# Fitting a minibinder to an aromatic and acidic site on a TerD domain

How do you cover a greasy patch that has charges beside it? That is the problem posed by our target, a TerD domain-containing protein from the Bacteroidota/Chlorobiota group. Its aromatic and aliphatic side chains benefit from being buried, while the neighboring carboxylates pay a price for giving up water. A binder has to accommodate both.

Here is the target sequence: MAISLKKGNSFNLTKKEPSLKKIMIGLGWEVKAGNALDLDASVFMINEKGKLPADEYFVFYNNLQSPDGAIKHTGDNRTGLGDEDDEMILANLESVNPAVSEILVIVSIHDAESRKHNFGMLSDAYIRIYDVETKREILRYDLDADYPTSTDVEFGRLKRENGEWIFTATGIGGNKGLQGYVDMYA

And here is our starting minibinder, 66 residues long: QLYDLTPLQPKSPQVIVGRLRARAILEELAANGEPPPDDVFTKAVRVRDEKTGVVYEYRFNARRRR

The predicted pose of the binder on its target:
């Protein structure tokens, strides 16, 4: 049975799922009628100093896989898992470069400022994590906060502490676009 | 990595893609016995923005590592 997280809650994947190796991060939303929003999921793999170990640890629509091979932005769901998700990110936790301490999952709206688009035009946004090998959903965070002016949201992050991976449902809205995250973390 | 690549334009999401591509091209050339003759040079690459289809050129100062 999947655990439902509230904003700010954490879940220790390593302790609760000791045989877990590969996860699928599923992201979903519904676009309200009459809108054509272009949403993208991006991943920032950062070190303990809050910086990408190299720029290539930024995974997005034009860079679909991290250099360590641990993170893959997938467009093809042939496993039957994540069929209902809008975006899917495969993470092999065992392969994550030791320099990486946090993995941030960002969803942003392309050209949001010029098109006057924001997360207020979405409903039922969520992030969920499931075990690729067993096909079991482990946790889910439904974004319950109103983001009427946000053009980007960090849905959640994974942090490695003492060799253990901990997911936090962050739900942090922003108006900086993808460039703003590059400025902060690259 | 055989090359250090310094962007000659401000860093952006697409410049990051350009650097990745430039590195791959140079490393493939070296692996095939055809590395560029100079240890320091300008490498230009073209990157298609997959959202817009527009192709941009990005430039890097390339320096071979030991």
């Amino acid at each position: 049975m999947a655990i439902s997280l509230k904003k700010g809650n954490s879940f220790n994947l390593t302790k609760k799922e000791p045989s877990l190796k590969k996860i699928m991060i599923g992201l979903g939303w519904e676009v309200k009628a009459g809108n054509a929003l272009d949403l993208d999921a991006s991943v920032f793999m950062i070190n303990e100093k809050g910086k990408l170990p190299a720029d290539e640890y930024f995974v997005f629509y034009n860079n679909l896989q991290s250099p360590d091979g641990a993170i893959k932005h997938t467009g093809d769901n042939r496993t039957g898992l994540g069929d209902e998700d809008d975006e899917m990110i495969l993470a092999n936790l065992e392969s994550v470069n030791p320099a990486v301490s946090e993995i941030l999952v960002i969803v942003s709206i392309h050209d949001a400022e010029s098109r006057k688009h924001n997360f207020g035009m979405l409903s039922d946004a969520y992030i969920r994590i499931y075990d690729v090998e067993t096909k079991r959903e482990i946790l889910r965070y439904d974004l319950d906060a109103d983001y009427p002016t946000s053009t980007d949201v960090e849905f959640g992050r994974l942090k490695r502490e003492n060799g253990e991976w901990i997911f936090t449902a962050t739900g942090i809205g922003g108006n900086k676009g993808l460039q703003g995250y590059v400025d902060m973390y690259a | 990595q055989l090359y250090d690549l310094t962007p000659l334009q401000p860093k952006s999401p697409q410049v990051i893609v350009g650097r990745l591509r430039a590195r791959a091209i140079l490393e493939e050339l070296a692996a095939n016995g055809e590395p560029p003759p100079d240890d320091v040079f300008t490498k230009a690459v073209r990157v298609r923005d997959e959202k817009t289809g527009v192709v941009y050129e990005y430039r890097f100062n390339a320096r071979r590592r030991r």

All the structures we discuss are computed, and every effect on binding is an estimate that no experiment has checked.

In the starting model, the binder's first helix lays Pro13, Ile16 and Val17 across a hydrophobic patch formed by the target's Phe58, Phe60, Leu178 and Val182. Farther along that helix, Arg19 and Arg23 pair with the target's Asp55 and Glu56. The binder's second strand and the following loop meet the target around Tyr61 and Asn62. Each step mutates the best design so far, which we call the baseline, and is judged against it.

## The charged loop and the helix

We begin with Glu50Val + Lys51Ile, and predicted affinity falls. In the baseline, the binder's loop residue Glu50 rests against target Asn62 and hydrogen-bonds to it through its own backbone. Its neighbor Lys51 forms salt bridges with target Asp38 and Asp40 while lying against Tyr61 and His110. The variant cannot be placed reliably on the target. Isoleucine cannot make salt bridges, which suggests a cause, but we cannot separate the mutations.

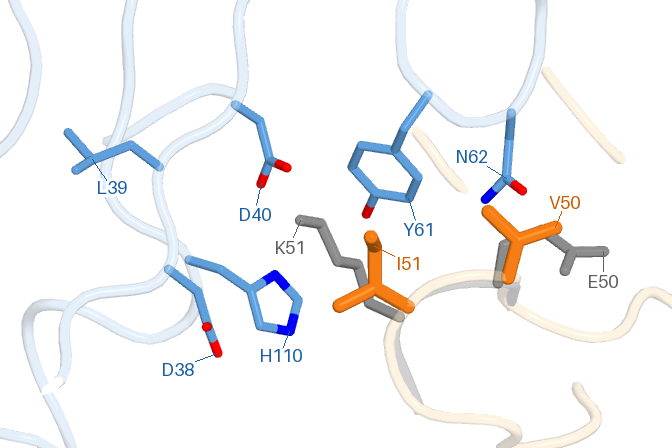
Glu50Val + Lys51Ile near target Asp38, Asp40, Tyr61 and Asn62, with old side chains gray, new ones orange and target residues blue. Each close-up shows one of several predicted models, with close polar atoms joined by dashes; the text goes by what most predictions agree on, which may be fewer bonds.

Next comes Leu20Asn + Lys51Tyr, which is predicted to weaken binding greatly. Binder Leu20, on the helix, normally leans on target Glu56, and the model offers no dependable arrangement for the variant. We have made a nonpolar contact residue polar and again removed the charge facing target Asp38 and Asp40. Either could be costly.

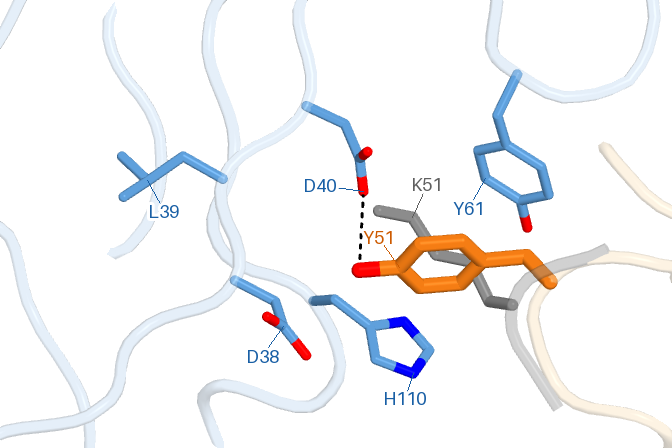
Lys51Tyr beside target Asp38, Asp40, Tyr61 and His110.

With Arg19Asp + Glu50Ser, predicted affinity falls. Binder Arg19 pairs with target Asp55, so an aspartate would put like charges face to face. Serine at binder position 50 keeps a backbone for hydrogen bonding but offers target Asn62 less side chain to lie against. Both explanations are inferences, since the variant's position is uncertain.

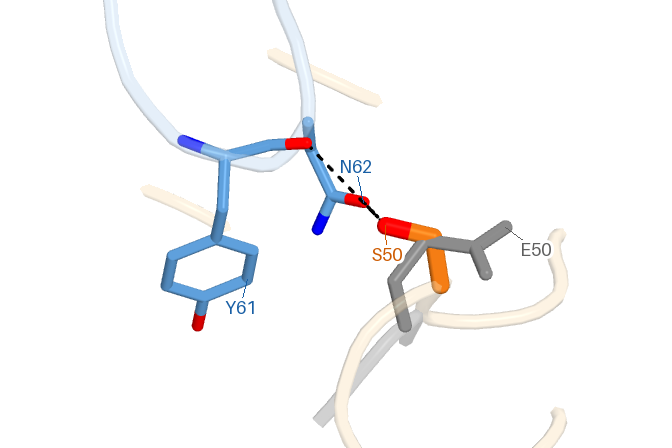
Glu50Ser with target Tyr61 and Asn62.

## The hydrophobic patch and the strand region

Now take Pro13Gln. Predicted affinity falls sharply. The binder's proline sits near the start of the helix, nestled among target Phe58, Phe60, Leu178 and Val182. We have no trustworthy geometry for glutamine, but a flexible, polar amide seems a poor substitute for a compact ring in such oily surroundings.

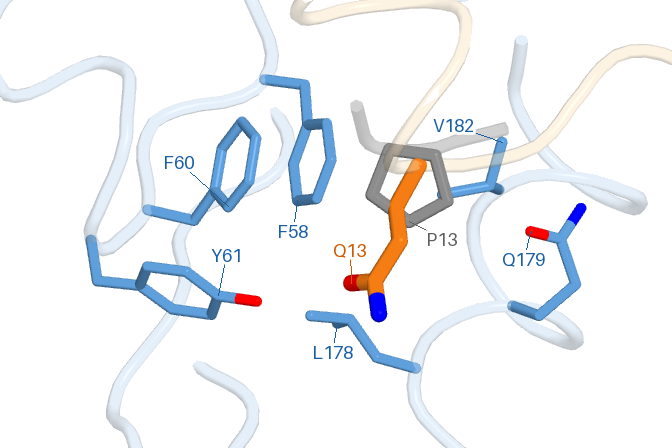
Pro13Gln among target Phe58, Phe60, Leu178 and Val182.

The loop mutation Thr52Phe is predicted to weaken binding severely. Binder Thr52 only grazes target His110, and the variant has no well-defined placement, so the contacts do not explain this. Perhaps the ring crowds the interface or reshapes the loop that presents Lys51.

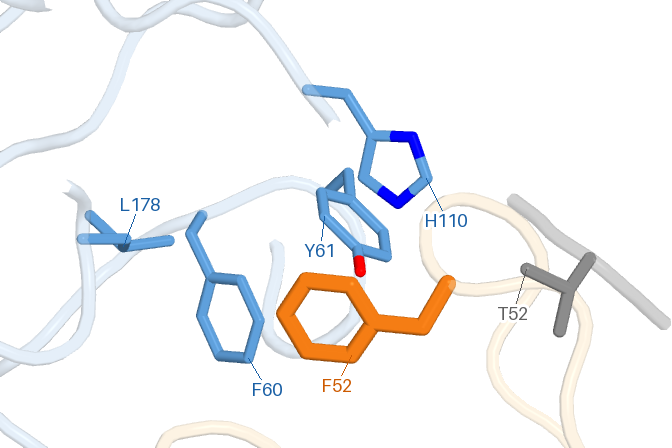
Thr52Phe, laid onto the earlier design's pose, near target Phe60, Tyr61, His110 and Leu178.

What about Thr42Glu? Predicted affinity is essentially unchanged. Neither side chain at this position on the binder's second strand keeps in contact with the target, which probably explains the tolerance. Binder Asp49 picks up packing against target Tyr61 without evident benefit, and we keep the starting baseline.

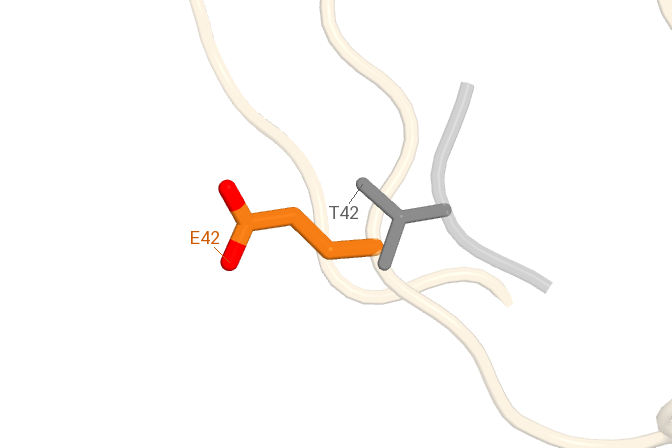
Thr42Glu, with no target residue close enough to be drawn.

Back on the helix, Ile16Tyr makes predicted affinity fall steeply. Binder Ile16 fits against target Asp55, Phe58 and Val182, where the acidic and hydrophobic surfaces meet. The variant's binding mode is unresolved, but a long, rigid phenol may simply be the wrong shape for that space.

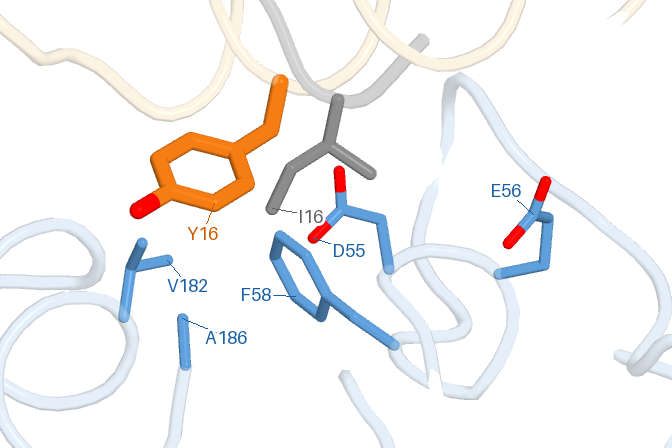
Ile16Tyr next to target Asp55, Phe58, Val182 and Ala186.

Our next step, Asp49Gln, is predicted to weaken binding. From the binder's second strand, Asp49 hydrogen-bonds to target Tyr61. Glutamine can form hydrogen bonds too, but it is longer and neutral. Lacking a reliable model of the new complex, we can only suspect that aspartate's reach or charge matters.

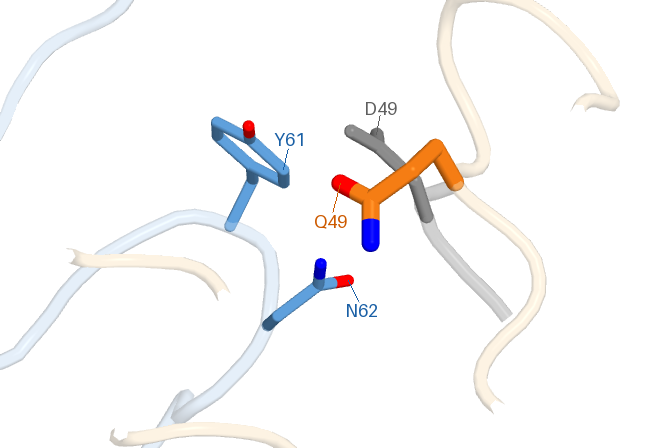
Asp49Gln alongside target Tyr61 and Asn62.

With Pro13Phe, predicted affinity falls, though less than it does with glutamine. Phenylalanine matches the nonpolar character of target Phe58, Phe60, Leu178 and Val182, which surround the proline, yet the variant finds no convincing fit. Hydrophobicity alone appears insufficient. Proline's small size and constrained backbone may both contribute.

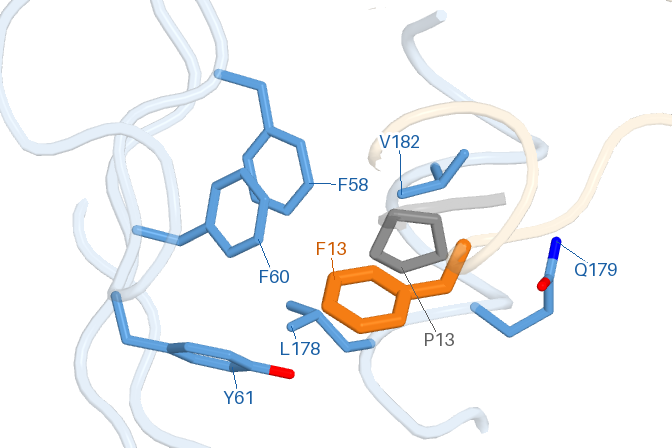
Pro13Phe with target Phe58, Phe60, Tyr61, Leu178 and Val182.

Then we have Ile16His, and a large fall in predicted affinity. The model cannot say where histidine would sit relative to isoleucine's partners, target Asp55, Phe58 and Val182. Taken together with tyrosine, the result suggests that flat rings bearing polar atoms suit this position poorly.

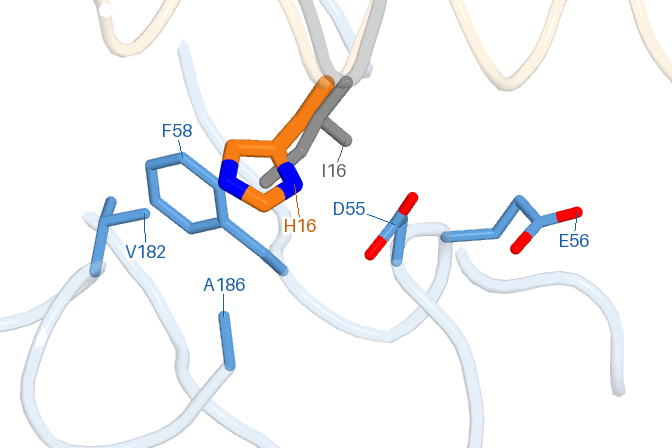
Ile16His near target Asp55, Phe58 and Val182.

## The polar rim and the entrance to the helix

Glu50Arg is predicted to weaken binding. Remember that binder Glu50 uses its backbone to hydrogen-bond to target Asn62, something arginine could also do in principle. The new contacts are uncertain, but this single mutation suggests that the side chain matters as well, perhaps through its packing against that asparagine or its influence on the binder's loop.

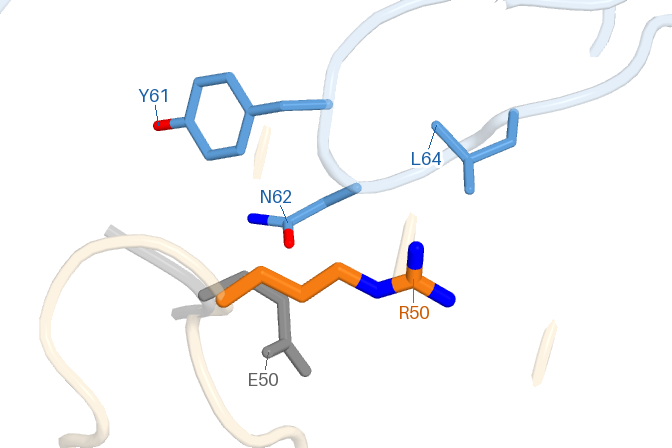
Glu50Arg beside target Tyr61, Asn62 and Leu64.

Now consider Leu20Ile. Predicted affinity rises sharply. Leucine at this helix position touches target Glu56, whereas isoleucine touches both Asp55 and Glu56. Elsewhere, binder Arg21 gains a hydrogen bond to the backbone of target Asn62, and binder Pro13 loses contact with target Phe60.

These side chains are isomers, so we are looking at an effect of shape. Branching closer to the backbone plausibly fits better against the carbon portions of the target's acidic residues, and may shift how the helix sits. We carry Ile20 forward in the new baseline.

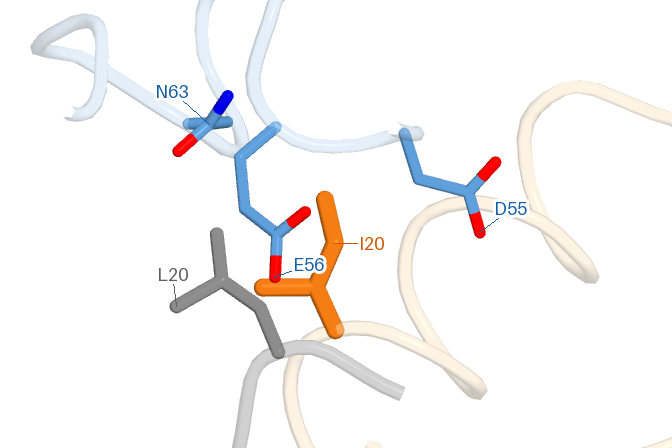
Leu20Ile with target Asp55, Glu56 and Asn63.

On that baseline, Ser12Thr makes predicted affinity fall. Binder Ser12, in the loop just before the helix, brushes target Gln179 and Val182, while threonine brushes only Gln179. Binder Pro13 regains target Phe60 but loses its packing against Gln179, and binder Lys11 gives up a hydrogen bond to the backbone of target Ala186. The added methyl group seems to act through its neighbors, and the baseline stays as it is.

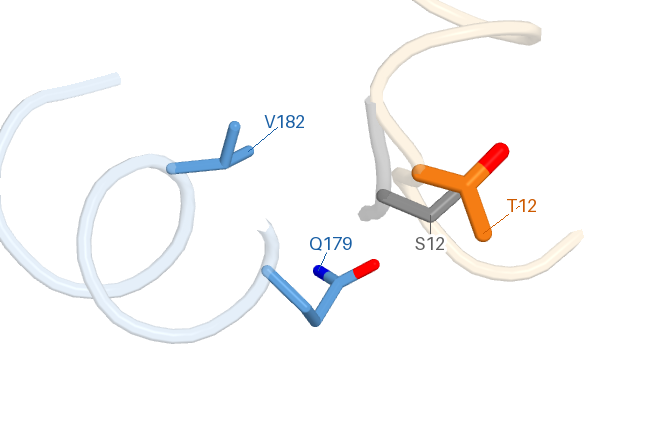
Ser12Thr near target Gln179 and Val182.

Asp49Thr is predicted to weaken binding substantially. In the current baseline, binder Asp49 hydrogen-bonds to target Asn62, and the threonine variant cannot be positioned with any assurance. Both a longer neutral side chain and a short, branched one fare worse here, which points toward a preference for aspartate's charge and geometry.

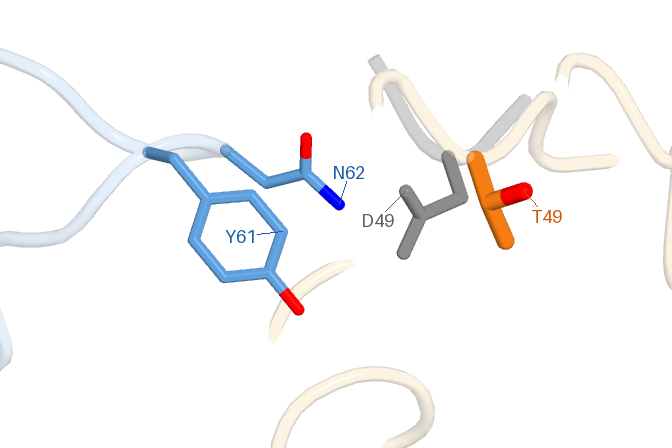
Asp49Thr next to target Tyr61 and Asn62.

## The helix and the binder's N-terminal region

With Lys11Leu + Ile16Leu, predicted affinity rises. At binder loop position 11, leucine keeps the backbone hydrogen bond to target Gln179 and the packing against Val182, but drops lysine's packing and hydrogen bond with target Ala186. Binder Leu16 now reaches that alanine while retaining target Asp55, Phe58 and Val182. Binder Pro13 also recovers target Phe60, while binder Arg21 loses its hydrogen bond to target Asn62.

A reasonable reading is that aliphatic side chains now cover the hydrophobic patch more snugly. We cannot credit either mutation alone, and both join the baseline.

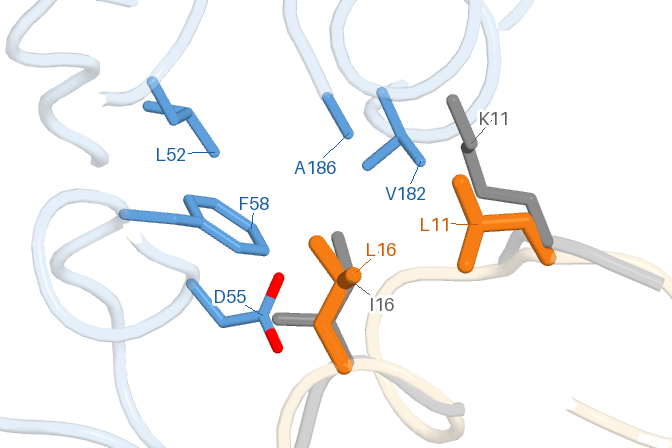
Lys11Leu + Ile16Leu among target Asp55, Phe58, Val182 and Ala186.

Next is Pro13Trp, for which predicted affinity falls a long way. Tryptophan keeps target Phe60 and Leu178, adds Tyr61 and makes a backbone hydrogen bond to Gln179, but it abandons Phe58 and Val182. Binder Leu16 also loses target Ala186, and binder Glu50 loses its backbone hydrogen bond to target Asn62. The bulky indole apparently makes its new contacts at the expense of the wider fit.

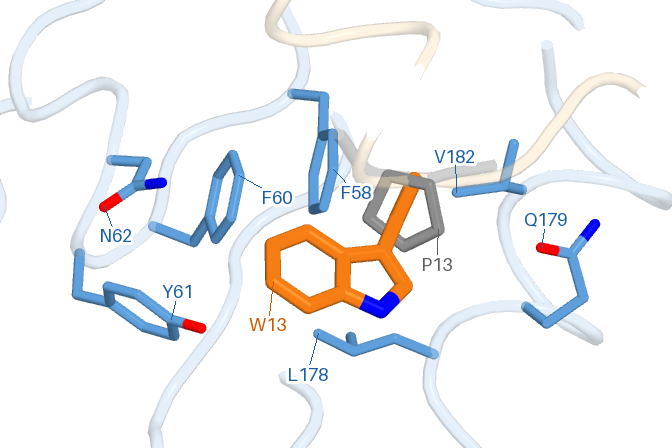
Pro13Trp with target Phe58, Phe60, Tyr61, Leu178, Gln179 and Val182.

We return to Ser12Thr, now with leucines at binder positions 11 and 16, and it is predicted to strengthen binding. As before, threonine keeps a glancing contact with target Gln179 and loses the one with Val182. Farther away, binder Gln14 gains packing against target Asn62, binder Arg48 gains a backbone hydrogen bond to that same residue, and binder Lys51 gains packing against target Asp38. Binder Arg23 loses its salt bridge to target Glu56.

Why should the same mutation change direction? One possibility is that threonine nudges the binder's seating, which previously cost a Lys11 hydrogen bond that this baseline no longer has to lose. We carry Thr12 forward.

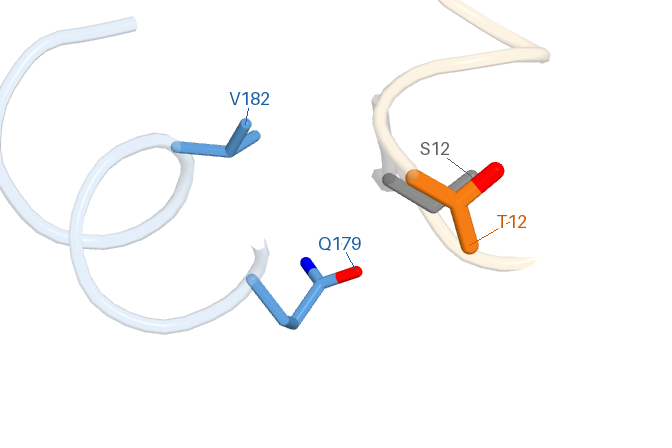
Ser12Thr beside target Gln179 and Val182.

At the binder's N-terminus, Gln1Ile leaves predicted affinity about level. Glutamine only skims target Ala54, and isoleucine makes no lasting contact. A hydrophobic side chain presumably has little to offer when it has nothing to lie against, so the baseline keeps Gln1.

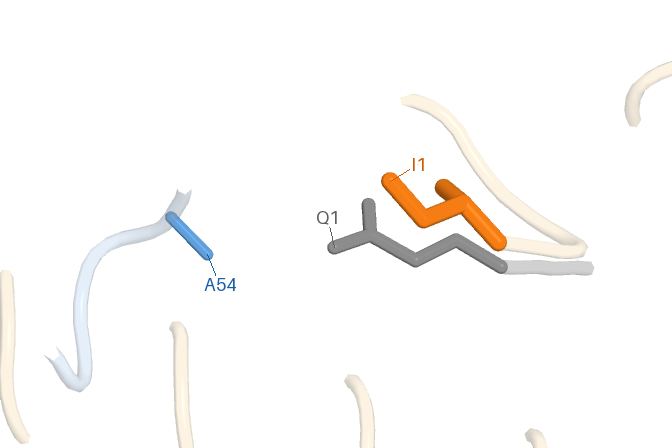
Gln1Ile with target Ala54.

## The interface as a whole

The best design of the series carries Lys11Leu + Ser12Thr + Ile16Leu + Leu20Ile. Its predicted affinity is far above that of the start, and its interface is modeled with confidence.

Here is its sequence: QLYDLTPLQPLTPQVLVGRIRARAILEELAANGEPPPDDVFTKAVRVRDEKTGVVYEYRFNARRRR

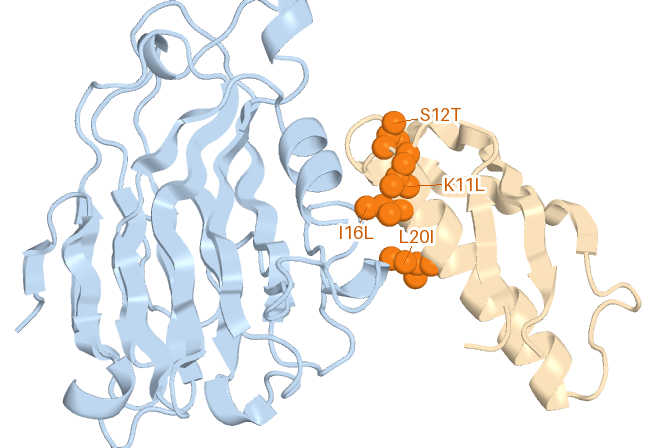
The whole final complex, with the target pale blue, the binder pale orange and side chains that differ from the start as orange spheres.

So what does this target want? Over its hydrophobic patch, the predictions favor compact, nonaromatic side chains on the binder: proline at 13, valine at 17, and leucines at 11 and 16, the last two supported only as a pair. Isoleucine at 20, against target Asp55 and Glu56, brings the clearest predicted gain. Threonine at 12 is favored only with the leucine pair in place.

Around that core, the models favor polar partners. Binder Arg19 and Arg23 both end up paired with target Asp55, and binder Lys51 with target Asp38 and Asp40, although no step isolates those charges. Binder Gln14 and Asp49, with the backbones of Arg48 and Glu50, supply hydrogen bonds to the target's Tyr61 and Asn62 loop.

The predictions argue against replacing the binder's Pro13, putting polar aromatic rings at 16 or phenylalanine at 52, and trading away the acidic side chains at 49 and 50. They favor keeping the polar network while making small changes of shape in and just before the helix.